User: The target is bacterial peptide deformylase.

Target sequence: MFNIMPEQLPIVTYGNKVLRKKTKPVTEISDDLIALIDNMFYTMHEADGVGLSAPQINENISVALVDISHDEKYKDVKPLILINPEILETHGESVYKEGCLSFPELRGDVNRPKKIYLRYYDLDMKEIKEEFDELQARVIQHEIDHLNGKLFIDYFTLDMLTESKLLLSNIKKRNIDTRYPILK

Starting minibinder: METFKDFLREYLKDLSDEETEKLWKELKEKMKGYKELFEKVEKRGGFMKVLFPFLPEEIKIKFVKKMLEYLKENSKDNEELKEFIEAILKKKQ

A model of the two together, with the target as the first chain:
């Protein structure tokens, strides 16, 4: 029986080992996976996020969501459901001040490729190859890093880590207030 | 919001917009005694709205069937409504 309402899942915050694991590939599209993706969309939107990866809701599978359509500039950009995504090529570089639901209140400049050529699979397990740029490419790269156990703080300079030291410690100890549920 | 109407439209692709509207209006009329149930179904449709276009056709059909079966199981006191829902379900057997 389908749930009458999707659930808002607790967000896994920095310090939890699942955020540092390489995810397992998806090999089939099951009813349980569809239900999980449904809950992930709800979770992401209720938290005002533009991206969410399965490790951030304590699932070690290669699934990520991207939805930048809340921004008026990108209102017509369709959401992405990325099954087993892999970046094949990159071009250029840009700096963007990133945040992450798994690091409440933390933001920092991260340098990443400006354009990407991505291979991923849809909910029919059909292979899609597509080029992305701008904000969408930025968010996709952030989320794919989660699927490989990489976190945006891994790009921080020593100065940035020093400035963030107290906040990172508080996040790790769960000594933070958030407007969305976090995994205890 | 009439999100479940849109899902039913997809389920019954062979019907014209006019036929779909007629079936929807008839369903709403038969559901007047089940306002709370109808609201739950509409709310569920609203949350599924983002994901539904991405679903494989087989899964779209399965979802709509489960919603219709939920309506049938929770309105069994009304034989006329039950039979109406069963007729809709049989269109995709």
């Amino acid at each position: 029986m389908f749930n009458i309402m999707p659930e808002q899942l607790p967000i896994v915050t920095y310090g939890n080992k699942v955020l540092r694991k390489k995810t397992k590939p998806v090999t089939e599209i099951s009813d349980d996976l569809i239900a999980l993706i449904d809950n992930m969309f709800y979770t992401m939107h209720e938290a005002d996020g533009v991206g969410l990866s399965a490790p951030q809701i304590n699932e070690n599978i290669s699934v990520a969501l991207v939805d930048i359509s809340h921004d008026e500039k990108y209102k017509d950009v369709k959401p992405l459901i990325l099954i087993n995504p892999e970046i094949l090529e990159t071009h250029g570089e840009s700096v963007y001040k990133e945040g992450c639901l798994s690091f409440p209140e933390l933001r920092g400049d991260v340098n990443r490729p400006k354009k990407i050529y991505l291979r991923y699979y849809d909910l029919d397990m059909k292979e899609i190859k597509e080029e992305f740029d701008e904000l969408q490419a930025r968010v996709i790269q952030h989320e794919i890093d989660h699927l490989n156990g990489k976190l945006f703080i891994d790009y921080f300079t020593l100065d940035m880590l020093t400035e963030s030291k107290l906040l990172l410690s508080n996040i790790k100890k769960r000594n933070i207030d958030t407007r969305y549920p976090i995994l205890k | 919001m009439e999100t479940f109407k849109d899902f039913l439209r997809e389920y019954l692709k062979d019907l014209s917009d006019e036929e779909t509207e007629k079936l929807w209006k008839e369903l709403k009329e038969k559901m007047k005694g089940y306002k709370e149930l109808f609201e739950k179904v509409e709310k569920r449709g609203g949350f599924m709205k983002v994901l539904f276009p991405f679903l494989p056709e087989e899964i779209k059909i399965k979802f709509v069937k489960k919603m219709l079966e939920y309506l049938k199981e929770n309105s069994k006191d009304n034989e006329e409504l039950k039979e109406f829902i069963e007729a809709i379900l049989k269109k995709k057997q």

Model: Every structure and every verdict on binding here is predicted by computation, not measured.

User: What happens on changing the binder's tyrosine 70 to lysine?

Model: Predicted binding is reduced. Tyr70, in helix 4, rests against the target's Ile4, and with lysine the complex cannot be placed reliably. A flexible, charged chain is probably a poor substitute for a ring covering a hydrophobic residue.

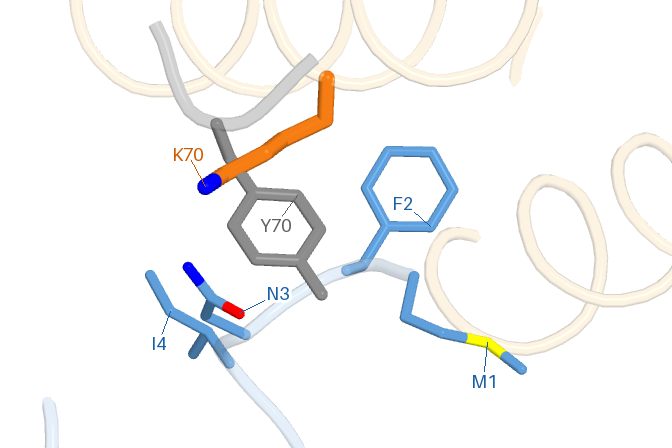
Tyrosine 70 to lysine near the target's Ile4, with the old side chain gray, the new one orange and target residues blue. These views use one predicted model apiece and draw its polar contacts as dashes; the discussion ignores those that don't recur across predictions.

User: What about lysine 43 to arginine together with leucine 55 to valine?

Model: The pair is expected to hurt badly. Lys43 in helix 3 lies against the target's Met5, and Leu55 in the following loop against its Ile34. The variant has no dependable binding arrangement, and this comparison alone cannot separate the swaps.

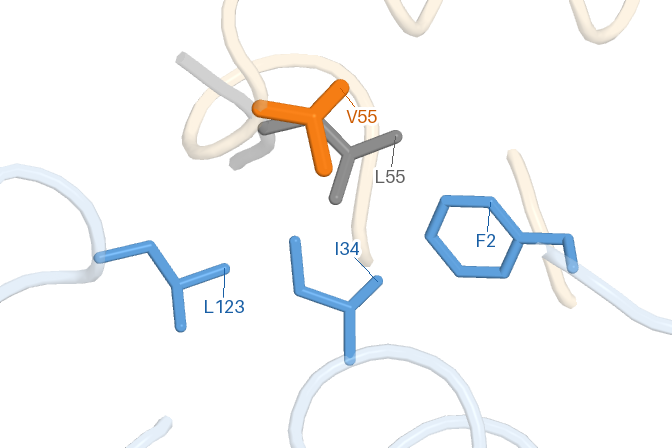
Leucine 55 to valine beside the target's Phe2, Ile34 and Leu123.

User: And lysine 62 to arginine, in helix 4?

Model: Predicted binding is essentially unchanged. Both side chains form a salt bridge with the target's Asp31, so either positive group seems to serve. The starting design stays in place.

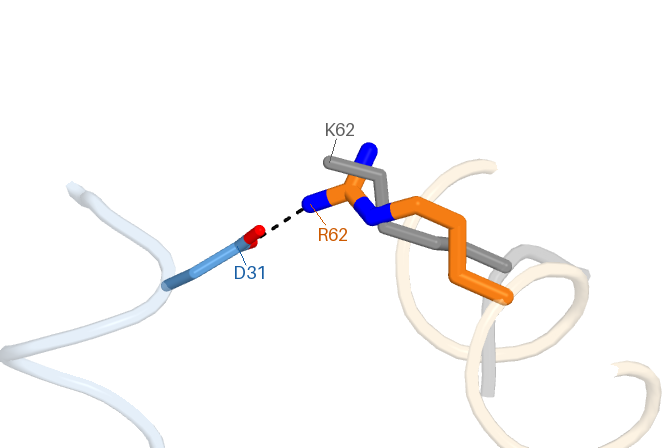
Lysine 62 to arginine next to the target's Asp31.

User: How does phenylalanine 47 to lysine fare?

Model: It is inferior by the score. Phe47, in helix 3, sits against the target's Met5, Pro6 and Tyr42, whereas the lysine variant's placement is uncertain. This largely nonpolar patch may accommodate a charge poorly.

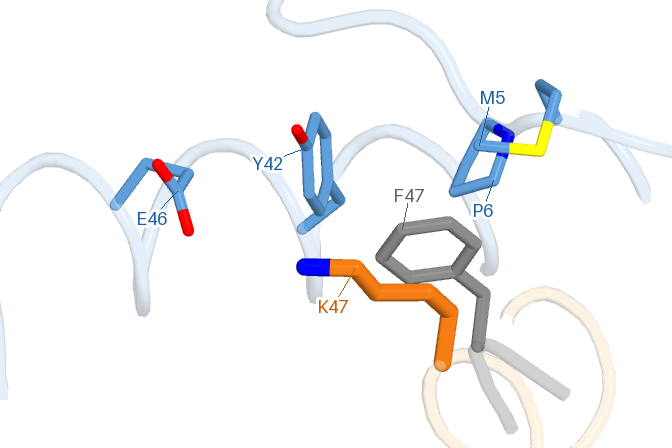
Phenylalanine 47 to lysine near the target's Met5, Pro6 and Tyr42.

User: What does arginine 44 to lysine do?

Model: It reduces predicted binding. From helix 3, Arg44 hydrogen bonds to the backbone of the target's Asn3, touches Ile4 and forms a salt bridge with Asp38. Lysine keeps the charge but yields no reliable complex, suggesting that arginine's broad, branched tip is needed to reach both polar partners.

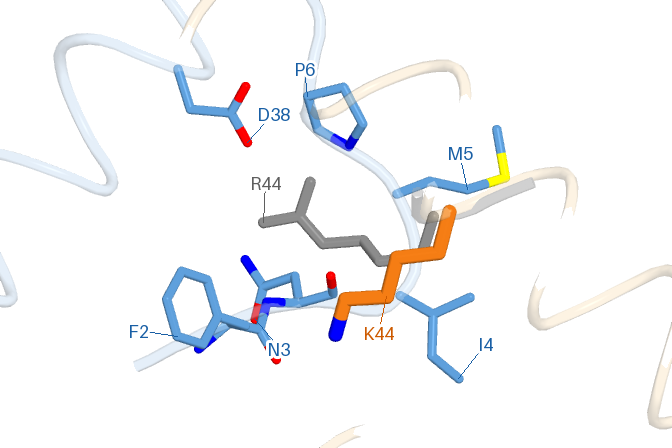
Arginine 44 to lysine among the target's Asn3, Ile4 and Asp38.

User: Suppose lysine 43 to arginine is combined with lysine 62 to arginine?

Model: Predicted binding stays about level, and neither swap is kept. Arg62 preserves the bridge to the target's Asp31, while Arg43 only grazes its Met5. Since Arg43 is tolerated here, Val55 becomes the likelier cause of the earlier pair's large drop.

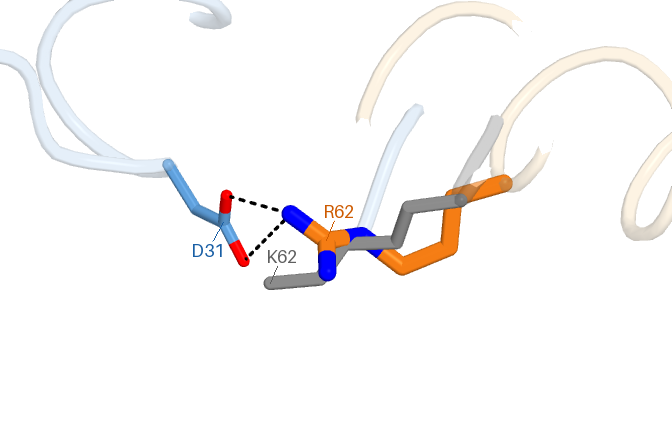
Lysine 62 to arginine facing the target's Asp31.

User: What about lysine 66 to arginine?

Model: Predicted binding is improved, making this the best design so far. Lys66, in helix 4, simply leans on the target's Phe2, whereas arginine hydrogen bonds to that residue's backbone. The bond plausibly helps hold the target's N-terminal segment.

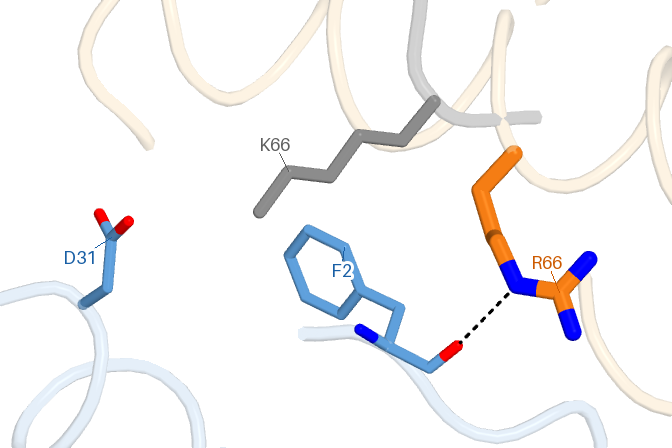
Arginine replacing lysine 66 near the target's Phe2 and Asp31.

User: With Arg66 in place, how does arginine 44 to valine do?

Model: It is far inferior by the score. Arg44 engages the target's Asn3 backbone, Ile4, Pro6 and Asp38, and with valine no trustworthy arrangement emerges. This short, nonpolar side chain can supply neither the hydrogen bond nor the salt bridge.

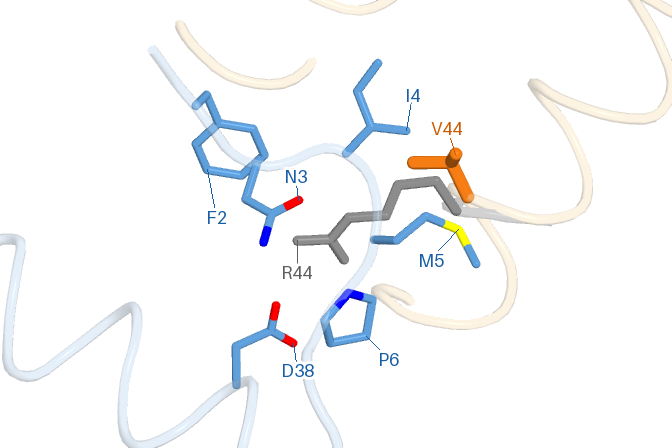
Arginine 44 to valine near the target's Asn3, Ile4, Pro6 and Asp38.

User: And phenylalanine 47 to threonine?

Model: This swap is expected to help, and it joins Arg66 in the best design so far. Threonine still meets the target's Pro6 and Tyr42 but gives up Met5, which the binder's Lys43 picks up. The binder's Ile59 also takes over from Leu55 against the target's Ile34. A small, uncharged residue may let the surfaces settle together better.

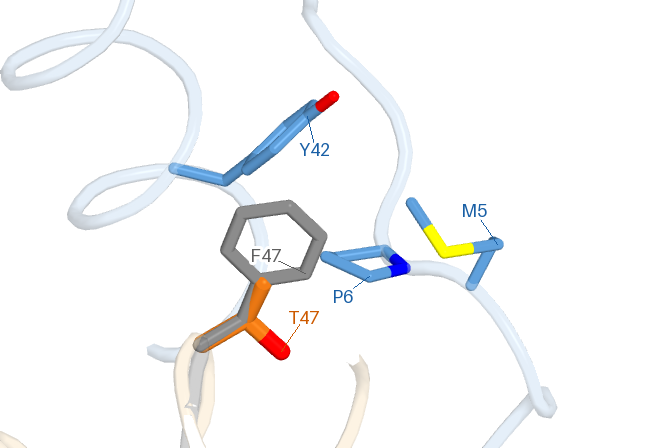
Phenylalanine 47 to threonine beside the target's Met5, Pro6 and Tyr42.

User: What comes of leucine 55 to histidine?

Model: Predicted binding is sharply reduced. Leu55 now only brushes the target's Phe2, Ile34 and Leu123, yet histidine leaves the complex poorly defined. Such light contacts hardly explain the drop, though leucine's shape may suit this hydrophobic spot better than either a polar ring or the shorter valine.

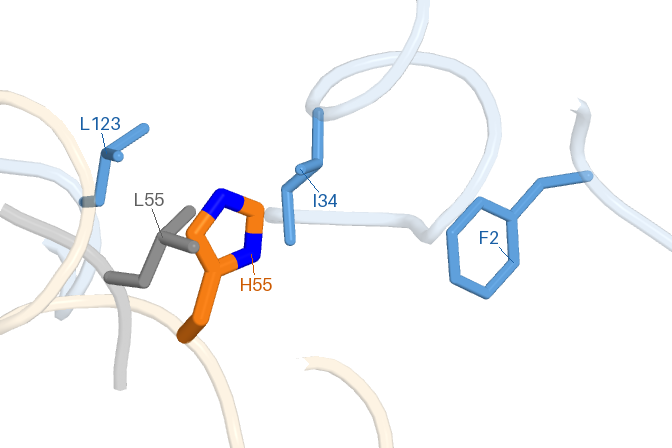
Leucine 55 to histidine among the target's Phe2, Ile34 and Leu123.

User: How about isoleucine 59 to leucine plus phenylalanine 63 to arginine, both in helix 4?

Model: Together they are expected to hurt a great deal. Ile59 touches the target's Met1, Phe2 and Ile34, but leucine keeps only Ile34. Arg63 abandons the target's Phe2 and skims Ile34, Ala35 and Asp38. Despite some new contacts elsewhere, the binder's Met48 also loses Phe2. Uncovering that ring is a plausible cause, but neither swap can be blamed alone.

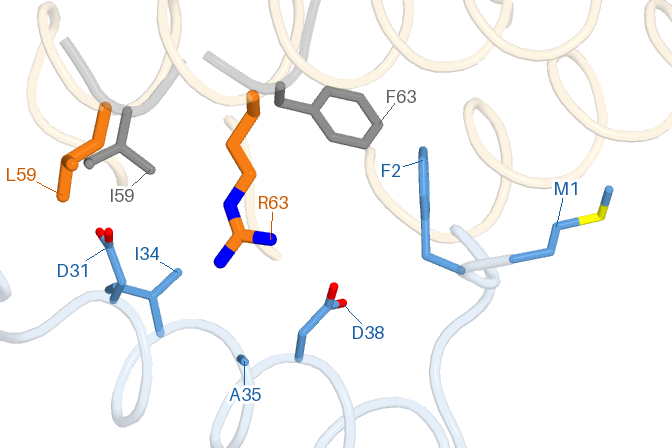
Isoleucine 59 to leucine and phenylalanine 63 to arginine around the target's Met1, Phe2, Ile34 and Asp38.

User: What does leucine 51 to arginine do?

Model: It greatly reduces predicted binding. Leu51, in helix 3, nestles against Ile37, Asp38 and Phe41 on a target helix, and arginine retains only Phe41. The binder shifts, pulling its Thr47 off the target's Pro6 and Tyr42. Even with Asp38 nearby, a long, charged chain apparently does not fit.

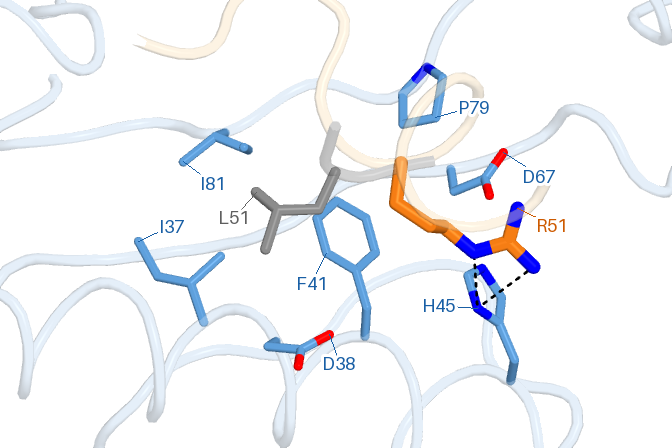
Leucine 51 to arginine by the target's Ile37, Asp38 and Phe41.

User: And leucine 23 to isoleucine with isoleucine 59 to tryptophan?

Model: This variant is far superior by the score, and both swaps enter the best design so far. Trp59 keeps the target's Met1, Phe2 and Ile34, adds Ile29 and Ser30, and hydrogen bonds to Asp31. The binder's Lys62 gains contact with Phe2, although Arg66 loses its backbone bond there.

Position 23, in helix 2, has no lasting target contact with either residue. Tryptophan's broad ring and hydrogen bond donor are therefore the likelier explanation, but no variant isolates that swap.

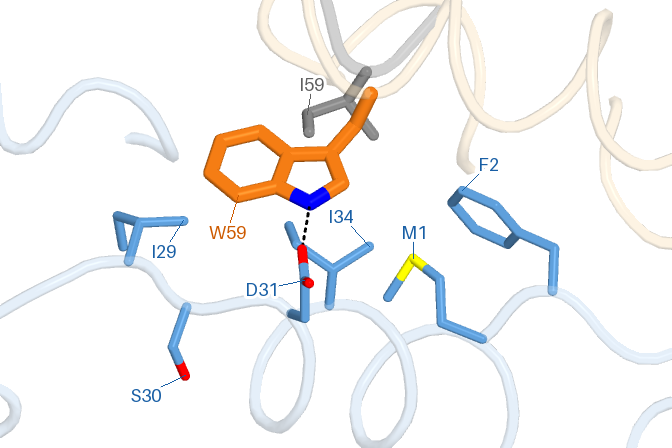
Isoleucine 59 to tryptophan among the target's Met1, Phe2, Ile29, Ser30, Asp31 and Ile34.

User: On that design, what about phenylalanine 63 to alanine?

Model: Predicted binding is reduced. Alanine still touches the target's Phe2, and the binder's Arg66 regains its backbone bond, but Leu51 loses the target's Ile37 and Met67 loses its Ile4. The large ring probably covers Phe2 more fully and supports the surrounding fit.

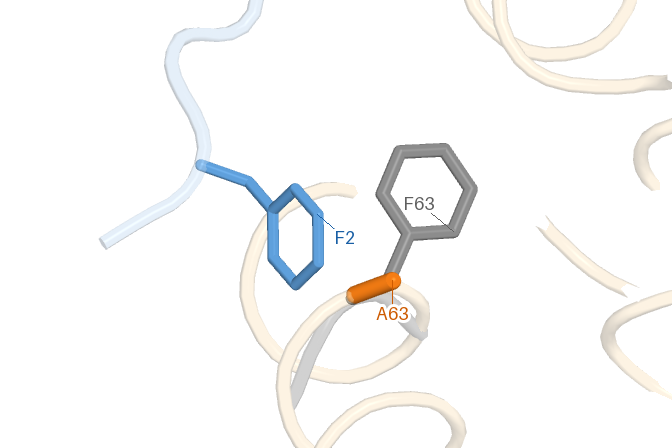
Phenylalanine 63 to alanine next to the target's Phe2.

User: How does lysine 62 to histidine compare?

Model: It is much inferior by the score. Histidine keeps contact with the target's Phe2 and adds Met1, but the salt bridge to Asp31 disappears. Histidine is shorter and mostly neutral, so together with the tolerated arginine, this points to a need for a long, positive side chain.

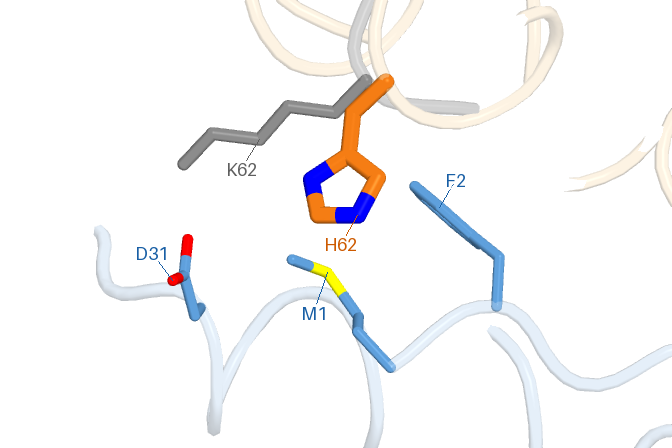
Lysine 62 to histidine near the target's Met1, Phe2 and Asp31.

User: What happens with methionine 67 to tyrosine?

Model: The swap is expected to hurt considerably. Like Met67 in helix 4, tyrosine lies against the target's Ile4, and it adds a hydrogen bond to that backbone. However, the binder's Arg44 moves its own bond from Asn3 to Ile4, Thr47 loses the target's Pro6, and Met48 loses its Phe2. The stiff ring seems to disturb more than its new bond repays.

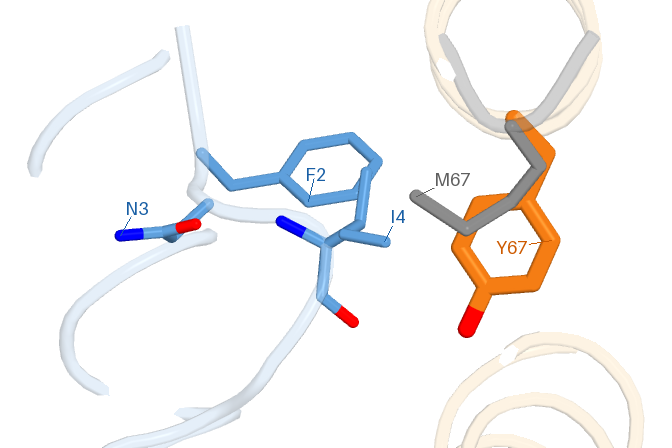
Methionine 67 to tyrosine alongside the target's Phe2, Asn3 and Ile4.

User: And lysine 40 to arginine, in helix 3?

Model: Predicted binding barely moves, so Lys40 stays. Lysine rests on the target's Ile4, while arginine scarcely reaches it, and the binder's Pro56 loses touch with the target's Asp124. Those contacts appear to contribute little.

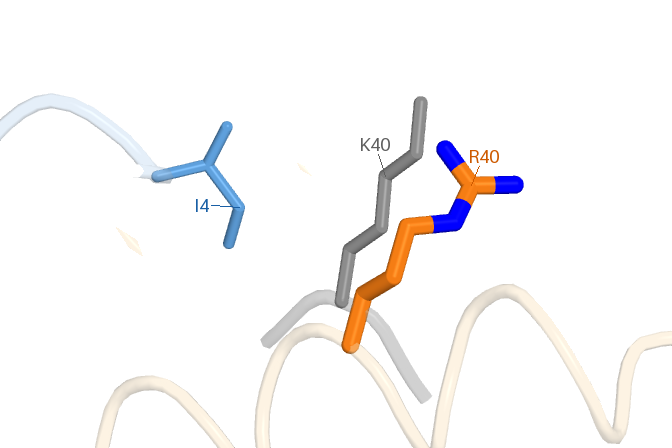
Lysine 40 to arginine beside the target's Ile4.

User: What about arginine 66 to lysine?

Model: Predicted binding is about the same, and Arg66 is retained. Both residues simply lie against the target's Phe2. Arginine's earlier advantage coincided with a backbone hydrogen bond that is absent from the Trp59 design, which suggests that a swap's value depends on its neighbors.

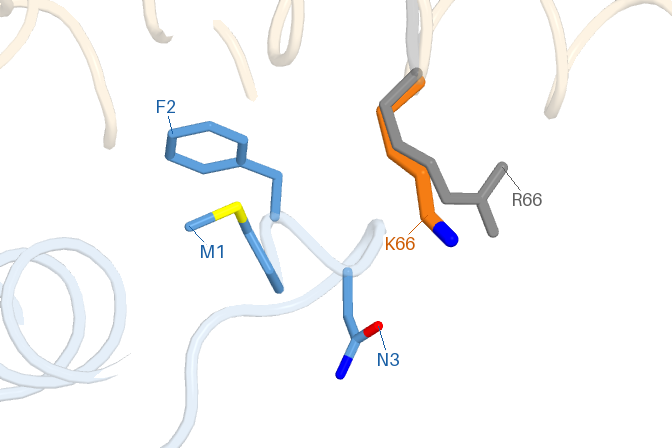
Arginine 66 to lysine near the target's Met1, Phe2 and Asn3.

User: Which design comes out best overall?

Model: The one combining leucine 23 to isoleucine, phenylalanine 47 to threonine, isoleucine 59 to tryptophan and lysine 66 to arginine. Its predicted binding is greatly improved over the start, and its interface is modelled with confidence.

Final sequence: METFKDFLREYLKDLSDEETEKIWKELKEKMKGYKELFEKVEKRGGTMKVLFPFLPEEWKIKFVKRMLEYLKENSKDNEELKEFIEAILKKKQ

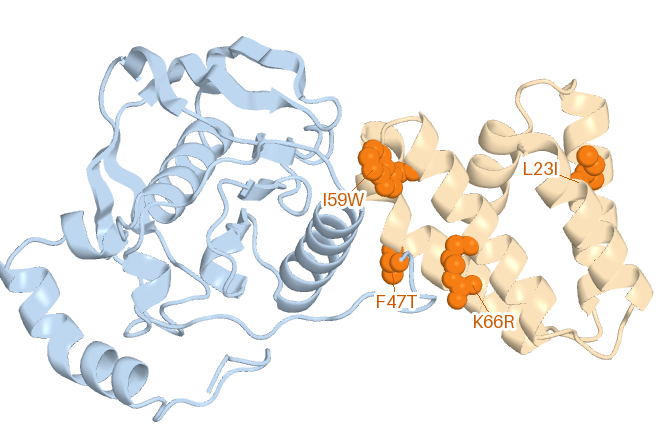
The whole final complex, with the target pale blue, the binder pale orange and side chains that differ from the start as orange spheres.

User: So what does this target want from a binder?

Model: The predictions favor nonpolar cover for the target's N-terminal segment, with the binder's Met48, Trp59 and Phe63 around Phe2, and Met67 and Tyr70 against Ile4. Tryptophan at 59 also reaches the target's Ile29 through Asp31, and belongs to the variant with the largest gain.

They also favor leucines at binder positions 51 and 55, against the target helix carrying Ile34, Ile37 and Phe41, and small, uncharged threonine at 47, facing Pro6 and Tyr42. The binder's Val50, Phe54 and Pro56 extend the interface but are untested.

Two positive side chains appear to act as anchors: arginine specifically at 44, for the target's Asp38 and Asn3 backbone, and lysine or arginine at 62, for its Asp31. Positions 40, 43 and 66 tolerate either, with arginine's edge at 66 depending on context.

The predictions argue against charges at 47, 51 and 70, histidine at 55 or 62, shrinking Phe63, and tyrosine at 67, where a new hydrogen bond comes at the expense of the neighboring fit.